The surface covered here, on a stanniocalcin-like protein from Mytilus, is a group of helices and adjoining loops, rich in aromatic side chains and flanked by charged ones. A 91-residue minibinder lies across it, using its first two helices and the loop between them.

Target sequence: MTPLRYNMQDVRSECTDWAHNGTCDFYDCFEQRFPCGSSGYALGYGGKYCRKFQQPQFRSLFNAAGQVFLDKMSKCEMDAVLPFYEQQSITCSAEYDMVFKHQEDCYIQSGYCDVVLE

Starting binder: QRLSRRELRRLFRPFSRPFLGLIRFLLKNGLFPEDKAEELLPYFLDEVEGQVDFFFRRRGPERDRDLREVFVRELRAETADIFAYYIRRRQ

Co-folded model of the target and the binder:
């Protein structure tokens, strides 16, 4: 049975602003609020890939539309996580499962609505 | 709790699907210059081991080195196959 993690810090408006702006520091806020460790979603997956795909050498391989897509995808992923950040408690396994069901929707939404359809 | 090899294989497919889907989406939708597709492949191949390692870390300490290597080999092959398919179709 996976134990509940009660929040260790309050929701902070700076952190919600980071999520809305697509700033990867949001994942550090999530971890501070719900410490799930390096095996948890925030440090071990979401934040890791958010920062990796913001590296200049990776981004330089994309054209302008591609760089817009990367930014919109990061924002979409954090928008999907934000409701869980605002809860009073989570389980670390549920954190991962809940976010993963929305991941495909994010890259489809980011491509079809904002990049591909234009 | 220890999962059988069959259960781990069943769980790995849904875990890896978003990674492969993102690659297909990037290649299909013209988000980078055509001559950059081959340069992108190493970036995604380098991520394969990380994906597999994260999968096993969620299940506790690494339990089965032979199965880990099978998943790495399979995901690398699927990644390379996707790139080869889309690169070939642009010609």
């Amino acid at each position: 049975m996976t134990p509940l993690r009660y929040n260790m810090q309050d929701v902070r408006s700076e952190c919600t602003d980071w999520a809305h702006n697509g700033t990867c520091d949001f994942y550090d806020c999530f971890e501070q609020r719900f410490p799930c460790g390096s095996s948890g979603y925030a440090l071990g997956y979401g934040g890791k890939y958010c920062r990796k795909f913001q590296q200049p050498q990776f981004r330089s391989l994309f054209n302008a539309a591609g760089q817009v897509f990367l930014d919109k995808m990061s924002k979409c992923e954090m928008d999907a996580v934000l409701p869980f950040y605002e809860q009073q408690s989570i389980t670390c396994s549920a954190e991962y499962d809940m976010v993963f069901k929305h991941q495909e929707d994010c890259y489809i939404q980011s491509g079809y609505c904002d990049v591909v359809l234009e | 709790q220890r999962l059988s090899r069959r259960e781990l294989r069943r769980l790995f497919r849904p875990f890896s699907r978003p990674f492969l889907g993102l690659i297909r989406f990037l290649l299909k939708n013209g988000l980078f210059p055509e001559d950059k597709a081959e340069e992108l492949l190493p970036y995604f191949l380098d991520e394969v081991e990380g994906q597999v390692d994260f999968f096993f870390r969620r299940r506790g300490p690494e339990r089965d080195r032979d199965l880990r290597e099978v998943f790495v080999r399979e995901l690398r092959a699927e990644t390379a196959d996707i790139f080869a398919y889309y690169i070939r179709r642009r010609q």

All structures and binding outcomes are model predictions, and experiments might disagree. Each variant is built on the current lead, initially the starting binder, and compared with it. Changed residues always belong to the binder.

## Variant 1

Phe25, in helix 1, rests on target Phe69 and Gly111. In helix 2, Phe44 has no steady contact and Arg57 grazes target Ser39. Does F25Y/F44H/R57K improve the fit?

No, predicted binding worsens greatly. The complex cannot be placed with confidence, so there are no contacts to explain why.

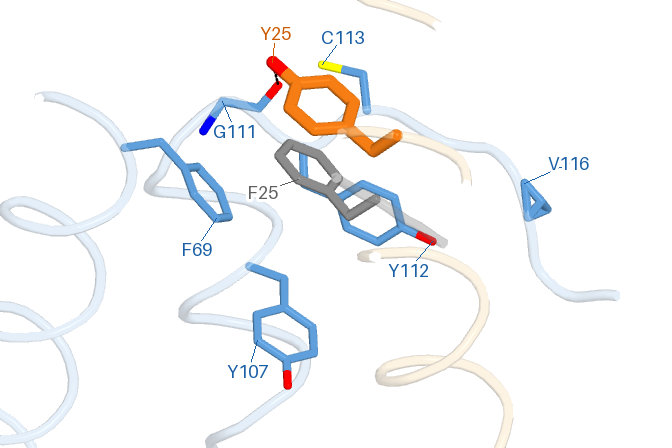
F25Y near target Phe69 and Gly111, with the old side chain gray, the new one orange and target residues blue. Only one of the repeated predictions is pictured each time, with dashes for its possible hydrogen bonds; the text follows the consensus of the predictions, so the two can differ.

## Variant 2

In helix 1, Phe15 touches target Tyr96 and Phe100, and Leu26 touches target Phe62 and Phe69. Which binds more strongly, F15Y/L26V or the current lead?

Neither; their predicted binding is about equal, and the lead stays. Tyr15 keeps only Phe100, and Val26 only Phe62. New contacts from binder Pro33 and Lys36 may compensate.

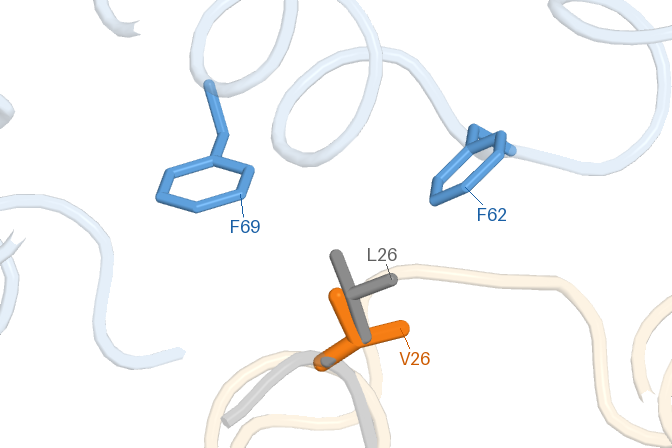
L26V beside target Phe62 and Phe69.

## Variant 3

Asn29, in helix 1, has no steady partner, while Glu39, in helix 2, leans on target Leu61. Is N29L/E39R a tighter or looser binder?

Looser, by prediction. Arg39 still reaches Leu61, and Leu29 finds no partner. The charge reversal might matter, but the contacts offer no explanation.

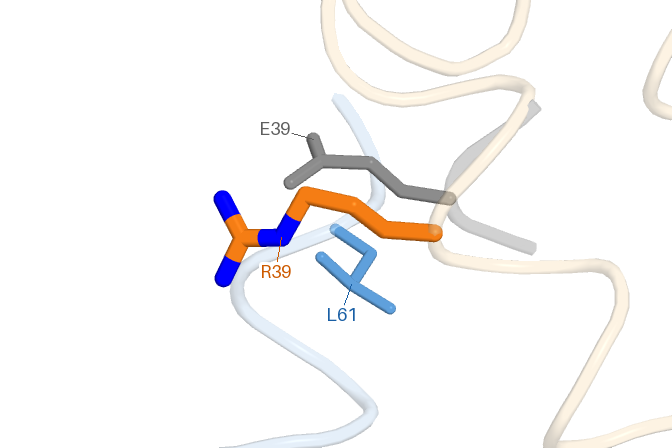
E39R beside target Leu61.

## Variant 4

Phe25 sits against target Phe69 and Gly111, Lys28 has no steady contact, and loop residue Phe32 brushes target Leu61, Phe62 and Asn63. What is the effect of F25Y/K28V/F32W?

Negative, in the model. Tyr25 adds target Tyr112, Val115 and a hydrogen bond to the Ser110 backbone. Val28 also meets Val115, and Trp32 meets Phe62. Extra contacts need not mean a better fit, and these leave the decline unexplained.

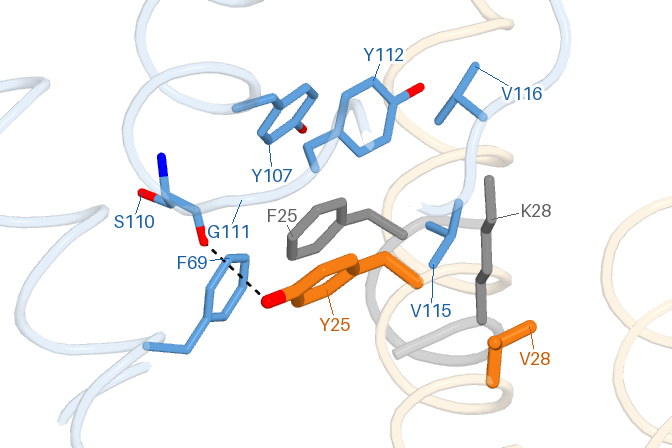
F25Y/K28V near target Phe69, Ser110, Tyr112 and Val115.

## Variant 5

Loop residue Leu31 covers target Ala65, Gly66 and Phe69, and their chains share a backbone hydrogen bond at target Asn63. Glu47, in helix 2, hydrogen-bonds to target Tyr49 and forms a salt bridge with target Lys52. Phe44 has no steady partner. Does L31V/F44K/E47K improve complementarity?

No, computed binding worsens. The binder shifts, Val31 keeps only Phe69, and Lys47 lies against target Tyr49 and Phe53. The lost polar bonds, and a positive charge near Lys52, probably contribute.

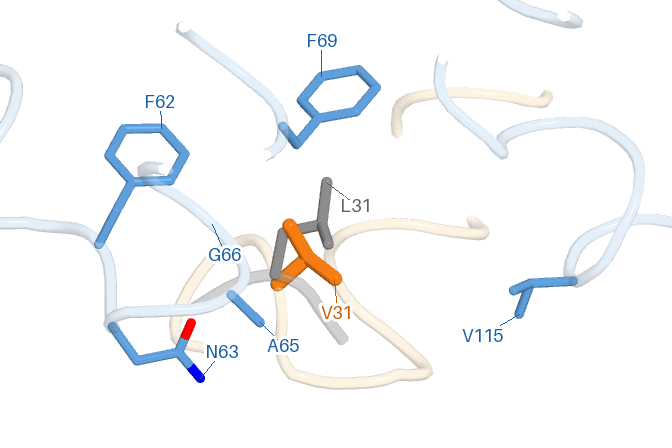
L31V near target Asn63, Ala65, Gly66 and Phe69.

## Variant 6

Along helix 1, Phe15 contacts target Tyr96 and Phe100, Gly21 skims target Tyr107, and Leu26 contacts target Phe62 and Phe69. How does F15L/G21A/L26T rank against the current lead?

The lead is predicted to bind more strongly. Leu15 loses its partners, Ala21 only grazes target Tyr112, and Thr26 hardly reaches Phe62. Smaller side chains at 15 and 26 likely leave these aromatic patches poorly covered.

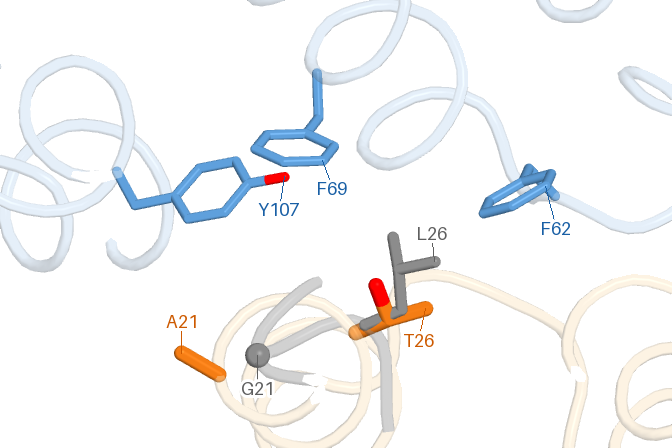
G21A/L26T near target Phe62, Phe69 and Tyr107.

## Variant 7

Leu31 holds the binder's loop against target Asn63, Ala65, Gly66 and Phe69, whereas Phe44 makes no lasting contact. Is L31R/F44A tighter or looser?

Much looser in the prediction, with no reliable binding arrangement. A charge on Leu31's largely nonpolar site is a plausible cause, though removing Phe44 could also disturb the binder's fold.

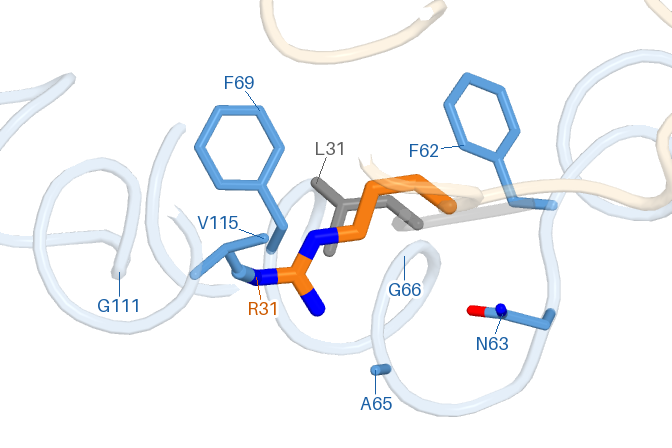
L31R near target Asn63, Ala65, Gly66 and Phe69.

## Variant 8

In helix 1, Pro18 meets target Phe100 and Gln103, Phe25 meets target Phe69 and Gly111, and Leu26 meets target Phe62 and Phe69. What does P18I/F25V/L26I do to binding?

The predicted effect is strongly positive, and this becomes the current lead. Ile18 touches Phe100 and target Tyr107, Val25 adds Tyr107 to its predecessor's partners, and Ile26 retains both rings. Binder Pro33 and Lys36 also engage the target. Compact, branched side chains may nest better among the aromatics, and replacing proline may steady the helix, but the credit cannot be divided.

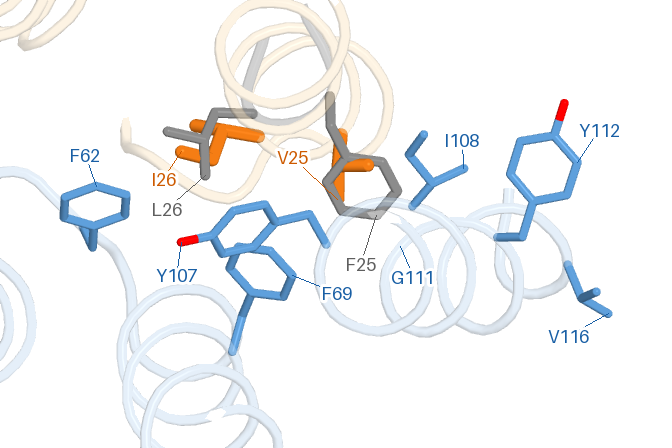
F25V/L26I among target Phe62, Phe69, Tyr107 and Gly111.

## Variant 9

In the loop, Leu31 contacts target Asn63, Ala65, Gly66 and Phe69, and Lys36 lies on target Leu61. Phe44 now brushes target Phe58. Does L31Y/K36L/F44M improve the interface?

No, modelled binding weakens. Tyr31 preserves leucine's contacts, but Leu36 only skims target Ser60 and Met44 has no steady partner. Binder Glu39 also leaves Leu61, so uncovering that residue may be the cost.

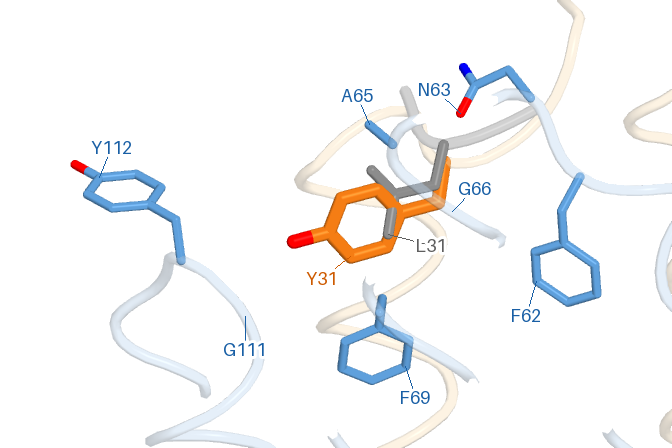
L31Y near target Asn63, Ala65, Gly66 and Phe69.

## Variant 10

Leu31 has the same partners. In helix 2, Phe54 sits among target Tyr41, Tyr45 and Tyr96, and Arg59 pairs with target Asp97. Which is stronger, L31V/F54L/R59Q or the current lead?

The lead, by a wide predicted margin. Val31 touches target Phe62 and Gly66 but lacks the backbone bond to Asn63. Leu54 misses Tyr41, and Gln59 loses the salt bridge. Weakening several separate anchors probably adds up.

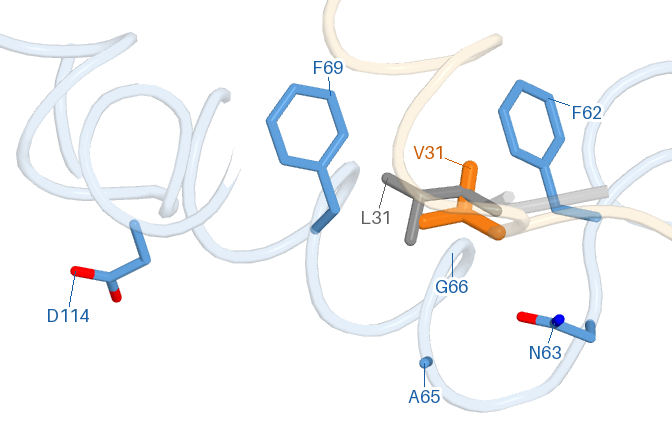
L31V near target Phe62, Asn63, Gly66 and Phe69.

## Variant 11

Ile26 bridges target Phe62 and Phe69, and Asn29 now touches target Asp114. Arg58, in helix 2, lies along target Tyr96 and pairs with Asp97. Is I26R/N29L/R58S tighter or looser?

Far looser, as modelled. Arg26 and Leu29 have no steady partners, and Ser58 scarcely reaches the target. Arginine likely suits the nonpolar site at 26 badly, while serine seems too short to cover Tyr96.

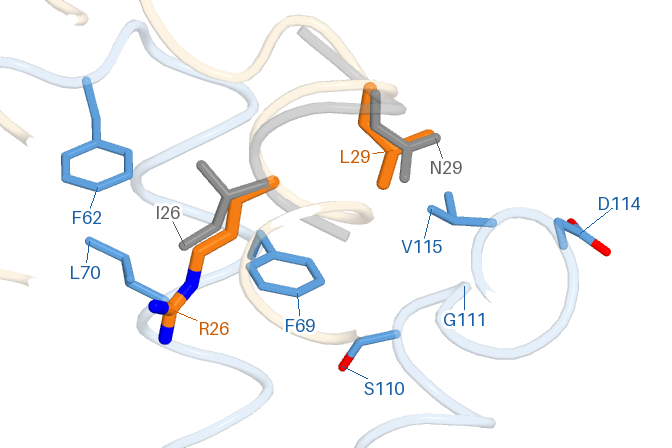
I26R/N29L near target Phe62, Phe69 and Asp114.

## Variant 12

Phe54 contacts target Tyr41, Tyr45 and Tyr96, and nearby Arg57 hydrogen-bonds to the backbone of target Ser39. What is the effect of F54M/R57M?

Negative, by computation. Met54 misses Tyr41, as leucine did, and Met57 touches Ser39 without the hydrogen bond. A broad ring may span the tyrosines better, though the lost bond could matter too.

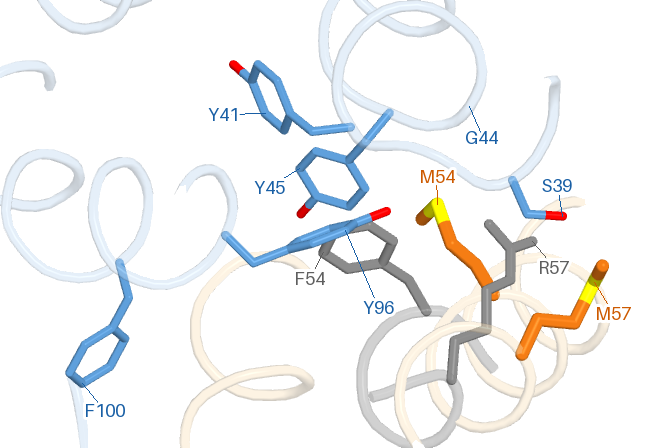
F54M/R57M near target Ser39, Tyr41, Tyr45 and Tyr96.

## Variant 13

Val25 nestles against target Phe69, Tyr107 and Gly111. Glu47 bonds to target Tyr49 and Lys52, and Arg59 to target Asp97. Does V25N/E47I/R59G fit better?

No, binding is expected to worsen. Asn25 moves to target Tyr112 and Val115, Ile47 keeps its neighbors without the polar bonds, and Gly59 loses contact. Binder Ile18 and Ile26 each lose an aromatic partner, suggesting that helix 1 sits less snugly.

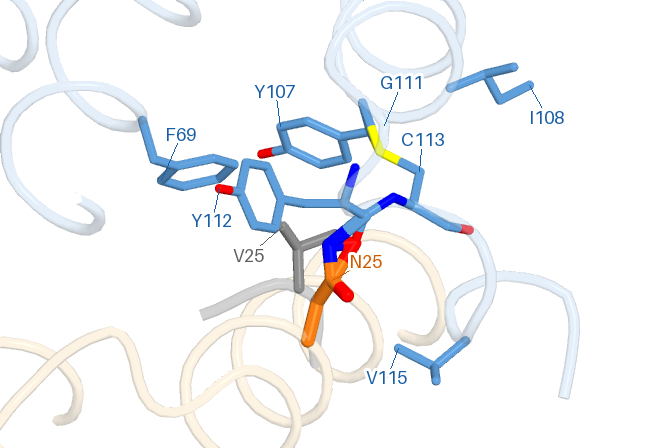
V25N near target Phe69, Tyr107, Tyr112 and Val115.

## Variant 14

In helix 1, Gly21 has no steady contact, Leu22 touches target Phe69 and Tyr107, and Asn29 touches target Asp114. How does G21S/L22Y/N29R rank against the current lead?

The lead is far stronger in the model. Ser21 grazes target Tyr107 and Tyr112, Tyr22 adds target Phe53, and Arg29 turns to target Val115. Crowding is possible, but the contacts do not account for so large a drop.

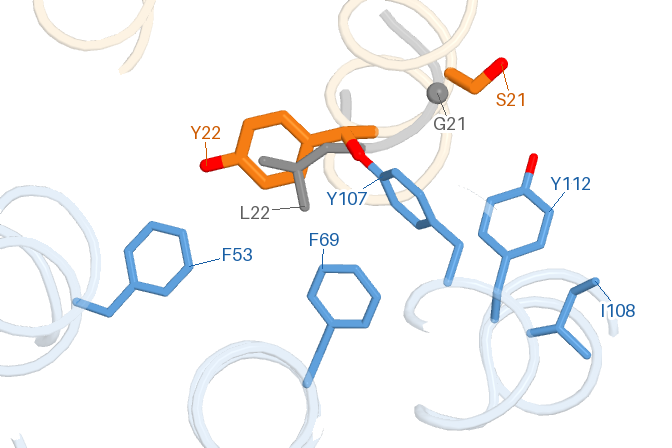
G21S/L22Y near target Phe53, Phe69 and Tyr107.

## Variant 15

Asn29 rests against target Asp114, and Arg59 forms a salt bridge with target Asp97. Is N29Q/R59I tighter or looser?

Looser, the model predicts. Gln29 only brushes Asp114, and Ile59 makes no lasting contact. Losing the charge pair is a likely factor, consistent with the earlier replacements of Arg59.

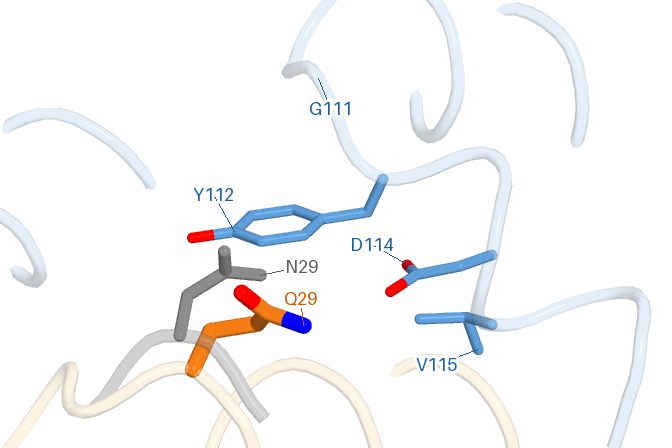
N29Q near target Asp114.

## Variant 16

Loop residue Pro33 touches target Phe62 and Asn63, while Arg58 contacts target Tyr96 and pairs with Asp97. What effect does P33K/R58H have?

A positive one on predicted binding, making this the current lead. Lys33 stretches along target Ser60 to Asn63, hydrogen-bonding to the backbones of Ser60 and Leu61. Binder Phe32 gains a backbone bond to Asn63. His58 keeps Tyr96 but gives up the salt bridge. Unlike proline, lysine has a backbone NH to donate, so a better-fastened loop may explain the gain, although neither change is tested alone.

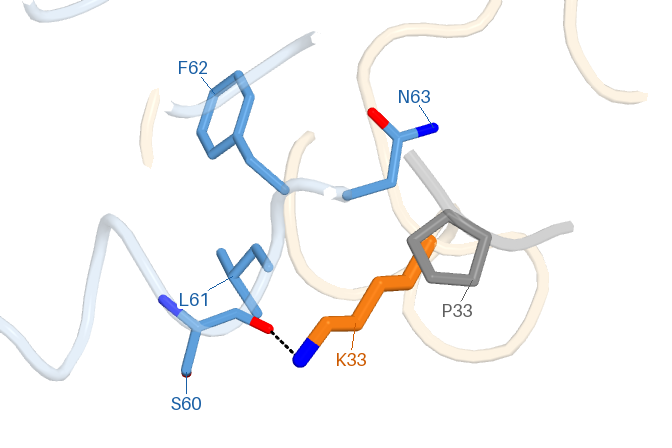
P33K along target Ser60, Leu61, Phe62 and Asn63.

## Variant 17

Ile26 touches target Phe62 and Phe69. Glu47 now pairs with target Lys48 and Lys52 and hydrogen-bonds to Tyr49. Tyr86, in helix 3, has no steady target contact. Does I26Y/E47Q/Y86F improve complementarity?

No, predicted binding falls sharply. Tyr26 adds target Leu70, Gln47 touches target Tyr49 and Phe53 without the polar bonds, and Phe86 remains unengaged. Binder Phe15 loses several partners. The missing negative charge and extra bulk at 26 are both plausible causes.

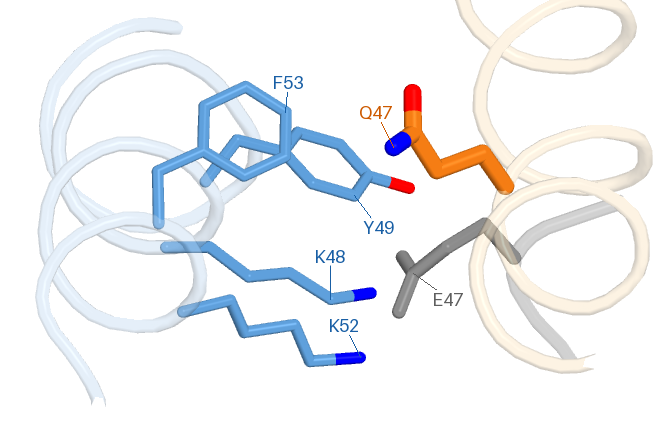
E47Q near target Lys48, Tyr49, Lys52 and Phe53.

## What the target wants

The best design is variant 16, carrying P18I/F25V/L26I/P33K/R58H. It is predicted to bind far better than the start, with a confidently modelled interface.

Final binder: QRLSRRELRRLFRPFSRIFLGLIRVILKNGLFKEDKAEELLPYFLDEVEGQVDFFFRHRGPERDRDLREVFVRELRAETADIFAYYIRRRQ

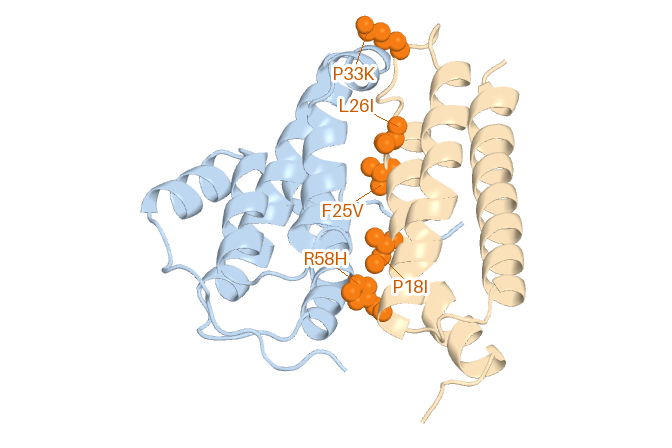
The final complex, with the target pale blue, the binder pale orange and side chains that differ from the start as orange spheres.

Because every variant combines changes, preferences at single positions are inferences. In helix 1, the predictions favor a ring at 15 against target Tyr96 and Phe100, followed by moderately sized nonpolar side chains: Ile18, Leu22, Val25 and Ile26. These cover the target's aromatic stretch of Phe100, Tyr107, Phe69 and Phe62.

In the binder's loop, they favor Leu31 over target Ala65, Gly66 and Phe69, Lys33 bonding to the target backbone, and Lys36 against target Leu61. In helix 2, they favor acidic Glu47 between target Lys48 and Lys52, and aromatic Phe54 among the target's tyrosines. Binder His58 and Arg59 both finish against target Tyr96, while Gln51, never varied, hydrogen-bonds to target Tyr45 and Tyr49.

The predictions argue against tyrosine at binder positions 22, 25 and 26, arginine at 26 or 31, shortening Leu31, and removing the charge at 47 or 59 or the ring at 54. Even Phe44, which hardly meets the target, seems best retained, since every variant replacing it has weaker predicted binding.